Student: A histidine sits in a loop just past a strand of this target, the erythromycin biosynthesis protein CIII-like C-terminal domain-containing protein from a Chloroflexota bacterium. How does our 82-residue minibinder meet that site?

The target sequence is: MPWLDHMESTSAAGYVRHDLLLPRCAAVVTHGGAGTMLAALGCGLPMLTIPQGADQYLNAEICARRGVGRTLLTEQVTPTAVREEVGRLLDDPGYRAAASEVAAEIAAMPAADDVVPALEALAAG

The starting binder is: MTALEILRALKEAFPDLRVNEDGYLVADFRGRPVVYVPDEDDPEGYSAVYDPSVLEGDEELAEMVSRWVRRSAERRAERYFR

This is the structural model for those sequences.
Amino acid sequence: MPWLDHMESTSAAGYVRHDLLLPRCAAVVTHGGAGTMLAALGCGLPMLTIPQGADQYLNAEICARRGVGRTLLTEQVTPTAVREEVGRLLDDPGYRAAASEVAAEIAAMPAADDVVPALEALAAG
Amino acid sequence: MTALEILRALKEAFPDLRVNEDGYLVADFRGRPVVYVPDEDDPEGYSAVYDPSVLEGDEELAEMVSRWVRRSAERRAERYFR
């Protein structure tokens, strides 16, 4: 299964053993791929997303609406904007608190090998 | 904007952005660790269109990208044998 590589050998948190890195982090910058976003949220980390295509725009919107992240569109990306948005993620405890709440929801799911249901649950939450 | 242009903007935003000992792109912003995960580290991501000319004349960026690619491949190989 394409993303099962993150389940079978990597998994509590997903692909590439993010579990060694992400628990030590305060925030993640990503493009909004579902696998990375679920891994970050499973560790209770807020995110800055920079969507570039496909379903990444929808994923970024879901995170923003749930209060677990912020979004910069490609045309908004500058060094200053990145610093400001990451700073907001770190300075406002609401992002980390919301991300921790989502982590608990993910941990309670009976199966985590399908990212679409997990993202839909996030949007409902 | 291509993936390499975004990476360049991130390196300007976080001048200490580097590949850490585990092969990830990390920075320390205000004493807090921040990680950047490009699509190429995301198994469900898509390949970014990039413009190699972004690396022209920026040896520091080019070296970071080369190191990141090498360490990412090594990290993936280690995972498969665990």
């Amino acid at each position: 299964m394409p993303w099962l590589d993150h389940m079978e050998s990597t998994s509590a948190a997903g692909y590439v053993r993010h579990d060694l890195l992400l628990p030590r982090c305060a925030a993640v910058v990503t493009h909004g791929g579902a696998g990375t976003m679920l891994a970050a949220l499973g560790c209770g980390l807020p995110m800055l997303t920079i969507p570039q295509g496909a379903d990444q725009y929808l994923n970024a919107e879901i995170c923003a609406r749930r209060g677990v992240g912020r979004t910069l569109l490609t045309e908004q990306v500058t060094p200053t904007a990145v610093r400001e948005e990451v700073g907001r993620l770190l300075d406002d405890p609401g992002y980390r608190a919301a991300a921790s709440e989502v982590a608990a929801e993910i941990a309670a799911m009976p199966a985590a090998d399908d990212v679409v249901p997990a993202l839909e649950a996030l949007a409902a939450g | 904007m291509t993936a390499l242009e975004i990476l360049r903007a991130l390196k300007e935003a976080f001048p200490d952005l580097r590949v850490n000992e585990d092969g990830y792109l990390v920075a320390d912003f205000r004493g807090r660790p921040v990680v950047y995960v490009p699509d190429e580290d995301d198994p469900e991501g898509y390949s970014a269109v990039y413009d190699p000319s972004v690396l022209e004349g920026d040896e520091e960026l080019a070296e970071m990208v080369s190191r990141w690619v090498r360490r990412s491949a090594e990290r993936r190989a280690e995972r498969y044998f665990r």

Tutor: That is target His31. Binder residues 33 to 37 pair their backbone with target Ala26, Ala27 and Val29, while binder Ala13, Phe14 and Phe29 lie against a neighbouring target helix. Every structure and outcome here is computed, with no experimental confirmation. Each design is compared with the working design, the best so far.

Student: Does F14Y weaken or strengthen the association?

Tutor: It is predicted to weaken it greatly. Binder Phe14, in a loop, rests against target Val82 and Val86. With tyrosine no reliable pose emerges, perhaps because a hydroxyl suits that greasy surface poorly.

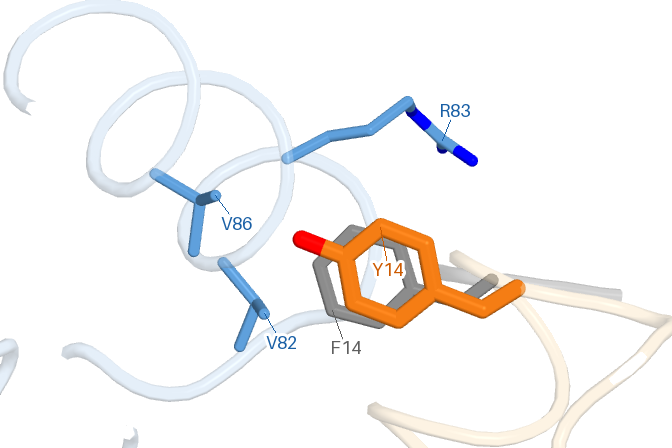
F14Y, with the old side chain gray, the new one orange, and target Val82, Arg83 and Val86 blue. Throughout, dashed lines are the polar contacts of just the one model drawn; a bond that most other predictions lack is treated as absent in the text.

Student: Should we expect A9I with R79E to bind less well?

Tutor: No, comparable binding is expected, and neither is kept. In the binder's first helix, Ile9 reaches target Val77, Thr78 and Pro79, a patch alanine only grazes. In its last helix, Glu79 gives up arginine's contacts with target Thr10 and Tyr15 and just brushes Arg17. A gain and a loss may cancel.

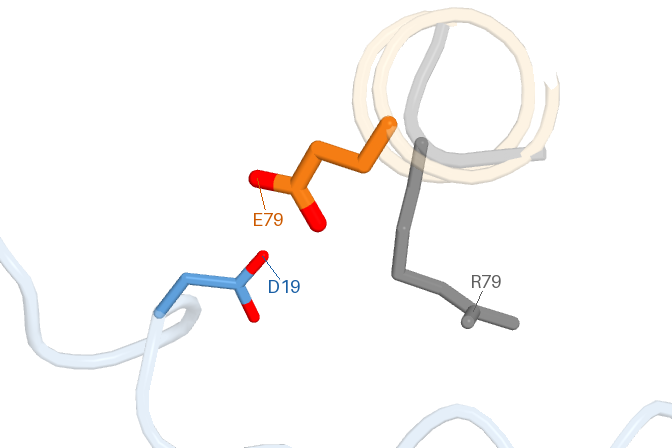
R79E near target Asp19, with the old binder laid onto the new pose.

Student: Does P33D damage the interface?

Tutor: Yes, predicted binding suffers. Asp33 keeps proline's backbone hydrogen bond to target Ala26 and adds contact with Cys25, but a charge may be costly on the pairing strand.

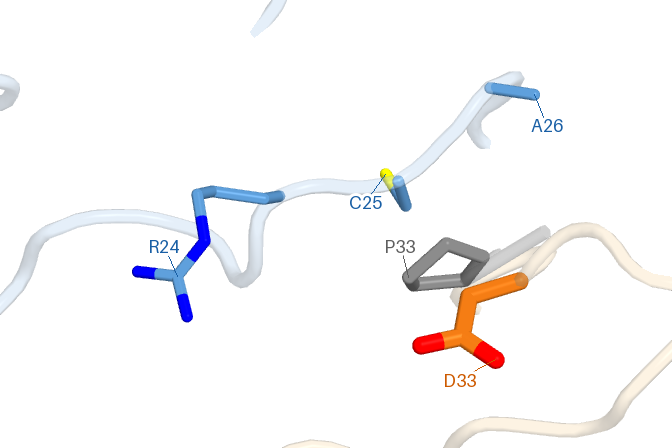
P33D beside target Arg24, Cys25 and Ala26.

Student: Is Y24F a gain or a loss?

Tutor: A large predicted loss. On the binder's second strand, the ring still meets target His18 and Leu21 and adds Arg17. The pose shifts and binder Leu10 leaves target Val29, but the contacts don't explain why removing a hydroxyl costs so much.

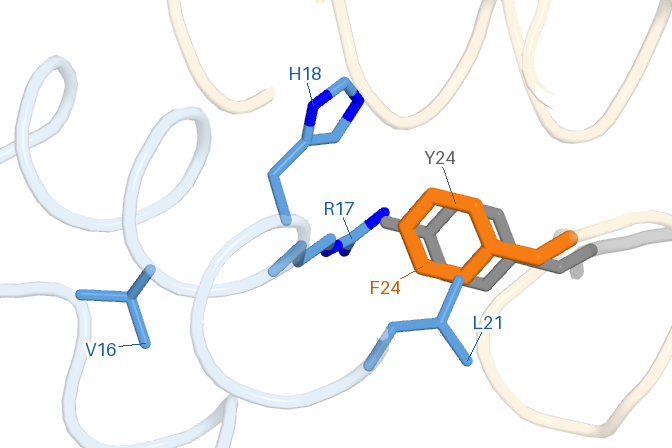
Y24F beside target Arg17, His18 and Leu21.

Student: Does N20D with R79L strengthen the binder's hold?

Tutor: No, modelled binding gets weaker. Binder position 20, on the first strand, goes from skimming target Leu21 to skimming Arg24. Leu79 retains target Arg17 but loses Thr10 and Tyr15. Either change could be responsible.

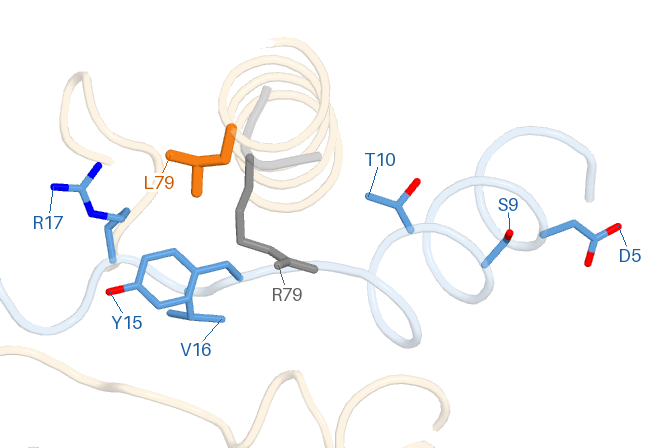
R79L near target Thr10, Tyr15 and Arg17.

Student: Does I6A with P33Q weaken or strengthen the association?

Tutor: It weakens it, in the prediction. Binder Ile6, in the first helix, nestles against target His31, Ile50 and Gln52, whereas alanine hardly reaches His31. Gln33 keeps the backbone bond and adds target Cys25. Lost helix packing is a plausible cause, though it isn't isolated.

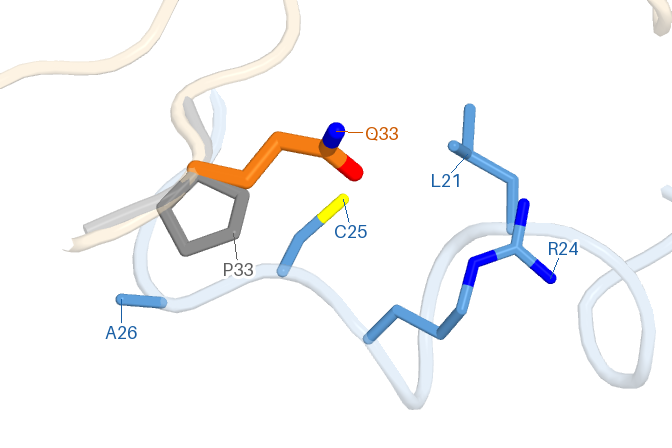
P33Q beside target Arg24, Cys25 and Ala26.

Student: Would you anticipate poorer binding from A13F with D42R?

Tutor: Yes, far weaker binding is expected, with no dependable pose. Binder Ala13 fits against target Pro79, Val82 and Arg83, where a ring may lack room. Replacing Asp42 also reverses the charge of a binder loop residue touching target Gly33.

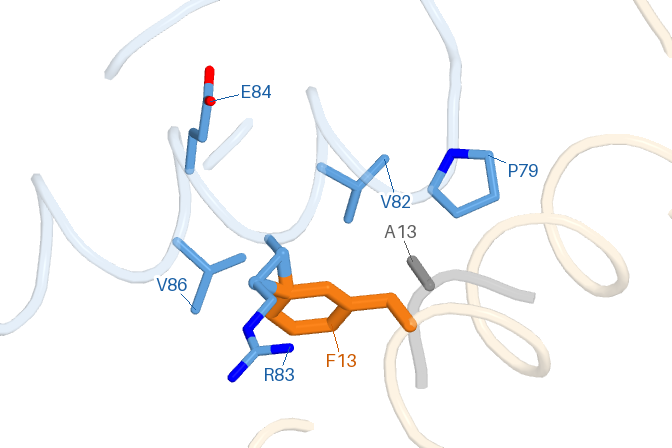
A13F beside target Pro79, Val82 and Arg83.

Student: Does L10V harm the interface?

Tutor: No, it is predicted to benefit binding, so it enters the working design. Leu10, in the binder's first helix, touches target Val29 and Val82, while valine makes no lasting target contact. The pose shifts, bringing binder Val34 against target Val86 and taking binder Tyr24 off target His18. The shorter side chain may let the binder settle better.

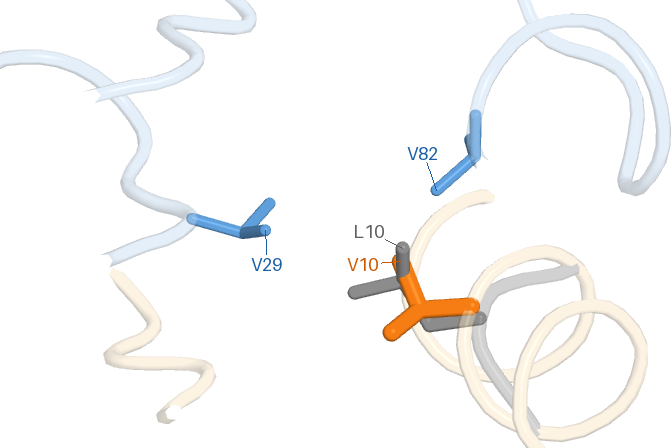
L10V near target Val29 and Val82.

Student: Is A13K with Y36A a gain or a loss?

Tutor: A large computed loss, leaving the pose uncertain. Lysine puts length and charge into alanine's snug place by target Val82. On the pairing strand, Ala36 lacks the tyrosine side chain that lies against target Val29 and His31, where Tyr36 also makes a hydrogen bond.

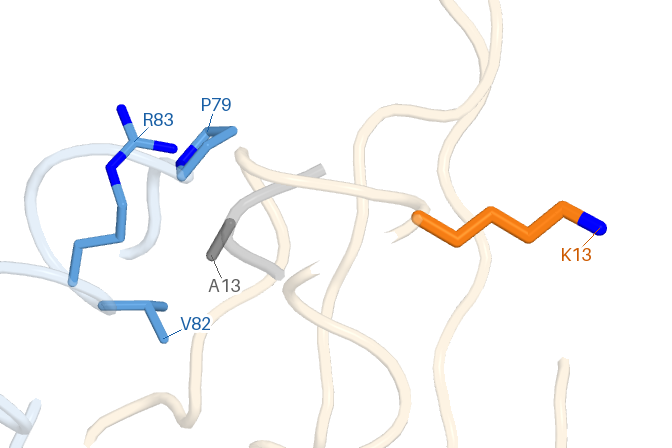
A13K laid onto the earlier design's pose, near target Pro79, Val82 and Arg83.

Student: Does V26E with Y36L tighten the hold?

Tutor: No, predicted binding gets much weaker, and no convincing complex forms. Binder Val26, on the second strand, has no consistent target contact, so glutamate might disturb the binder's own fold. Leu36 stays hydrophobic but cannot offer target Val29 and His31 a ring or hydroxyl.

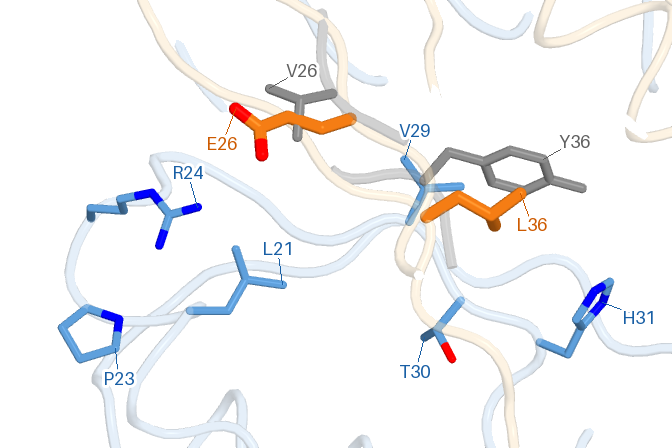
Y36L and V26E with target Leu21, Arg24, Val29 and His31.

Student: Does I6L with Y36Q strengthen or weaken the association?

Tutor: It weakens the modelled association sharply, with no trustworthy pose. Leucine alters the branching beside target Ile50 and Gln52, and glutamine puts a flexible polar group where tyrosine covers target Val29. Their effects can't be separated.

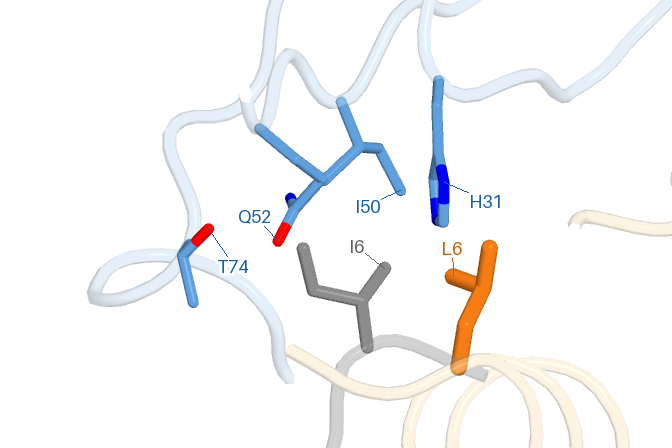
I6L beside target His31, Ile50, Gln52 and Thr74.

Student: Should A3P with P33V bind less well than the working design?

Tutor: No, better binding is expected, and both are carried forward. Pro3, in the first helix, only grazes target Gln52, as alanine does. Val33 keeps the bond to target Ala26 and adds Cys25, but so do aspartate and glutamine, so any benefit may lie in valine's hydrophobicity and preference for strands. As the pose shifts, binder Val35 meets target Leu21, and target His31 trades binder Ile6 and Tyr36 for a hydrogen bond to the Pro38 backbone. Neither change can take sole credit.

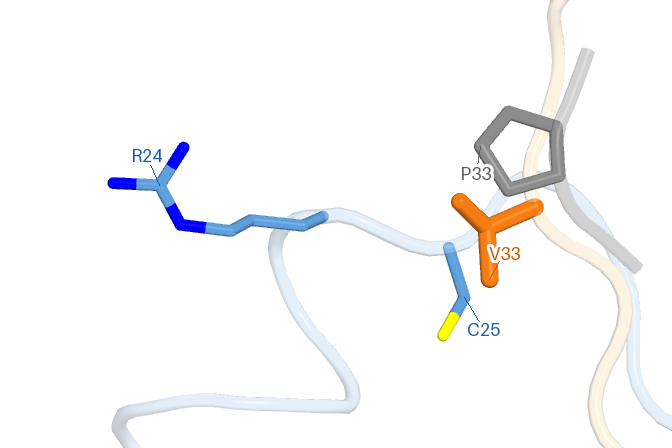
P33V beside target Arg24 and Cys25.

Student: Does D39I damage the interface?

Tutor: Yes, computed binding suffers. This binder loop position still touches target His31 and even gains a backbone hydrogen bond to it, so the contacts don't account for the decline.

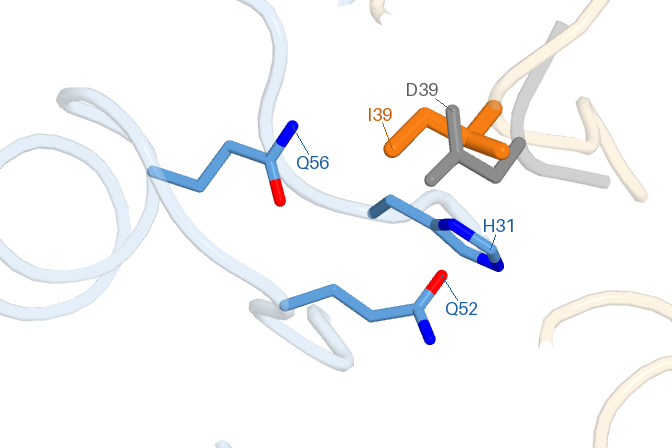
D39I near target His31, Gln52 and Gln56.

Student: Is A13Y with R79L a gain or a loss?

Tutor: A large predicted loss, without a credible pose. Binder Arg79 now merely brushes target Gly14, while Ala13 sits against target Pro79 and Val82, its backbone bonded to Arg83. Crowding by tyrosine seems the likelier cause.

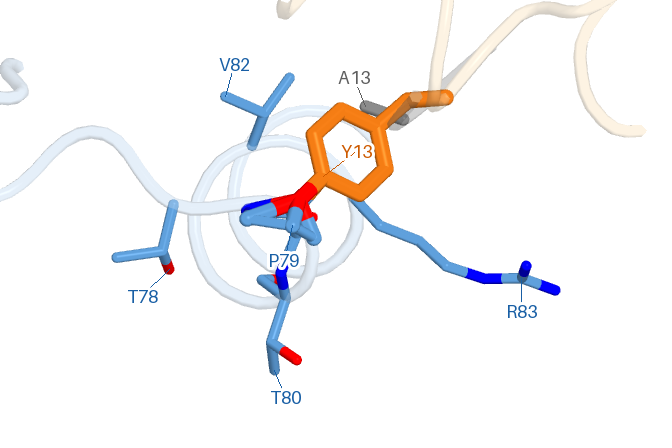
A13Y beside target Pro79, Val82 and Arg83.

Student: Does F14R with Y46T strengthen the hold?

Tutor: No, modelled binding gets far weaker, and the binder finds no reliable placement. Arginine brings positive charge where Phe14 meets target Val82, Val86 and the already positive Arg83, probably a poor match. Tyr46, in the binder's second helix, scarcely reaches target Gln52, though its loss could affect the fold.

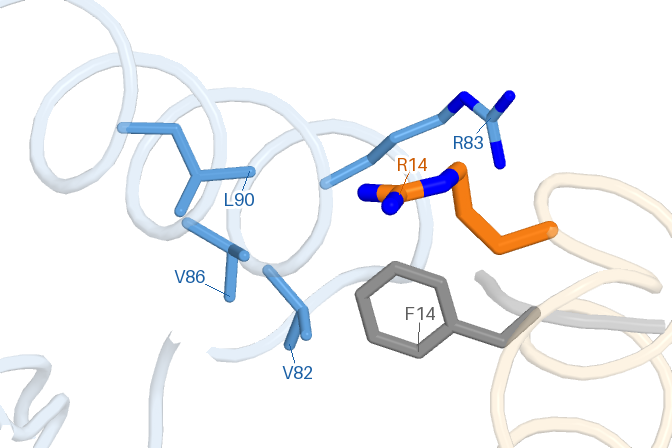
F14R laid onto the earlier design's pose, near target Val82, Arg83 and Val86.

Student: Does D39K weaken or strengthen the association?

Tutor: It is predicted to weaken it greatly. Lysine touches target His31 just as aspartate does, although the pose shifts. With isoleucine worse and lysine far worse, this position may prefer a short, negative side chain.

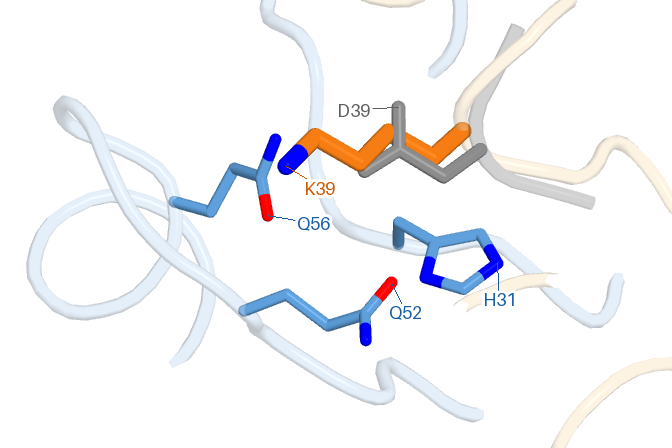
D39K near target His31, Gln52 and Gln56.

Student: Which design is best overall?

Tutor: The one carrying A3P, L10V and P33V. It is predicted to bind better than the start, with a confidently modelled interface.

Its sequence is: MTPLEILRAVKEAFPDLRVNEDGYLVADFRGRVVVYVPDEDDPEGYSAVYDPSVLEGDEELAEMVSRWVRRSAERRAERYFR

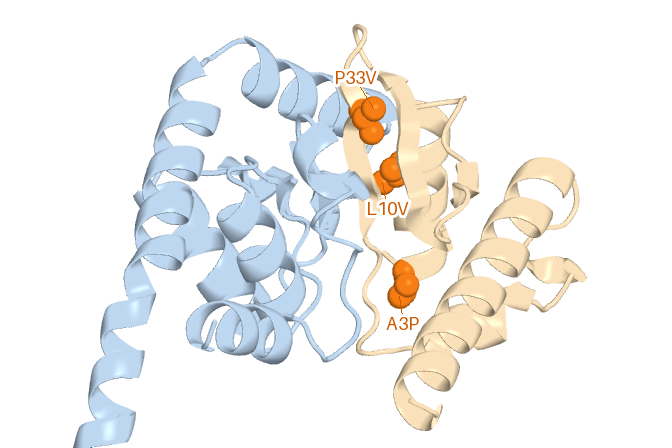
The final complex, with the target pale blue, the binder pale orange, and side chains that differ from the start as orange spheres.

Student: What does this target want from a binder?

Tutor: The predictions favor a hydrophobic strand at binder positions 33 to 37, paired with the backbone of target Ala26, Ala27 and Val29. Against the target helix they favor small Ala13 and nonpolar Phe14, accompanied by binder Phe29 and a salt bridge from binder Arg30 to target Asp91. Elsewhere on the binder, they prefer valine to leucine at 10, tyrosine at 24 and aspartate at 39, beside target His31.

They argue against polar groups at binder position 14, aspartate at 33, and isoleucine or lysine at 39. Enlarging Ala13 or replacing Ile6 or Tyr36 also looks unfavorable, though that evidence comes only from paired changes.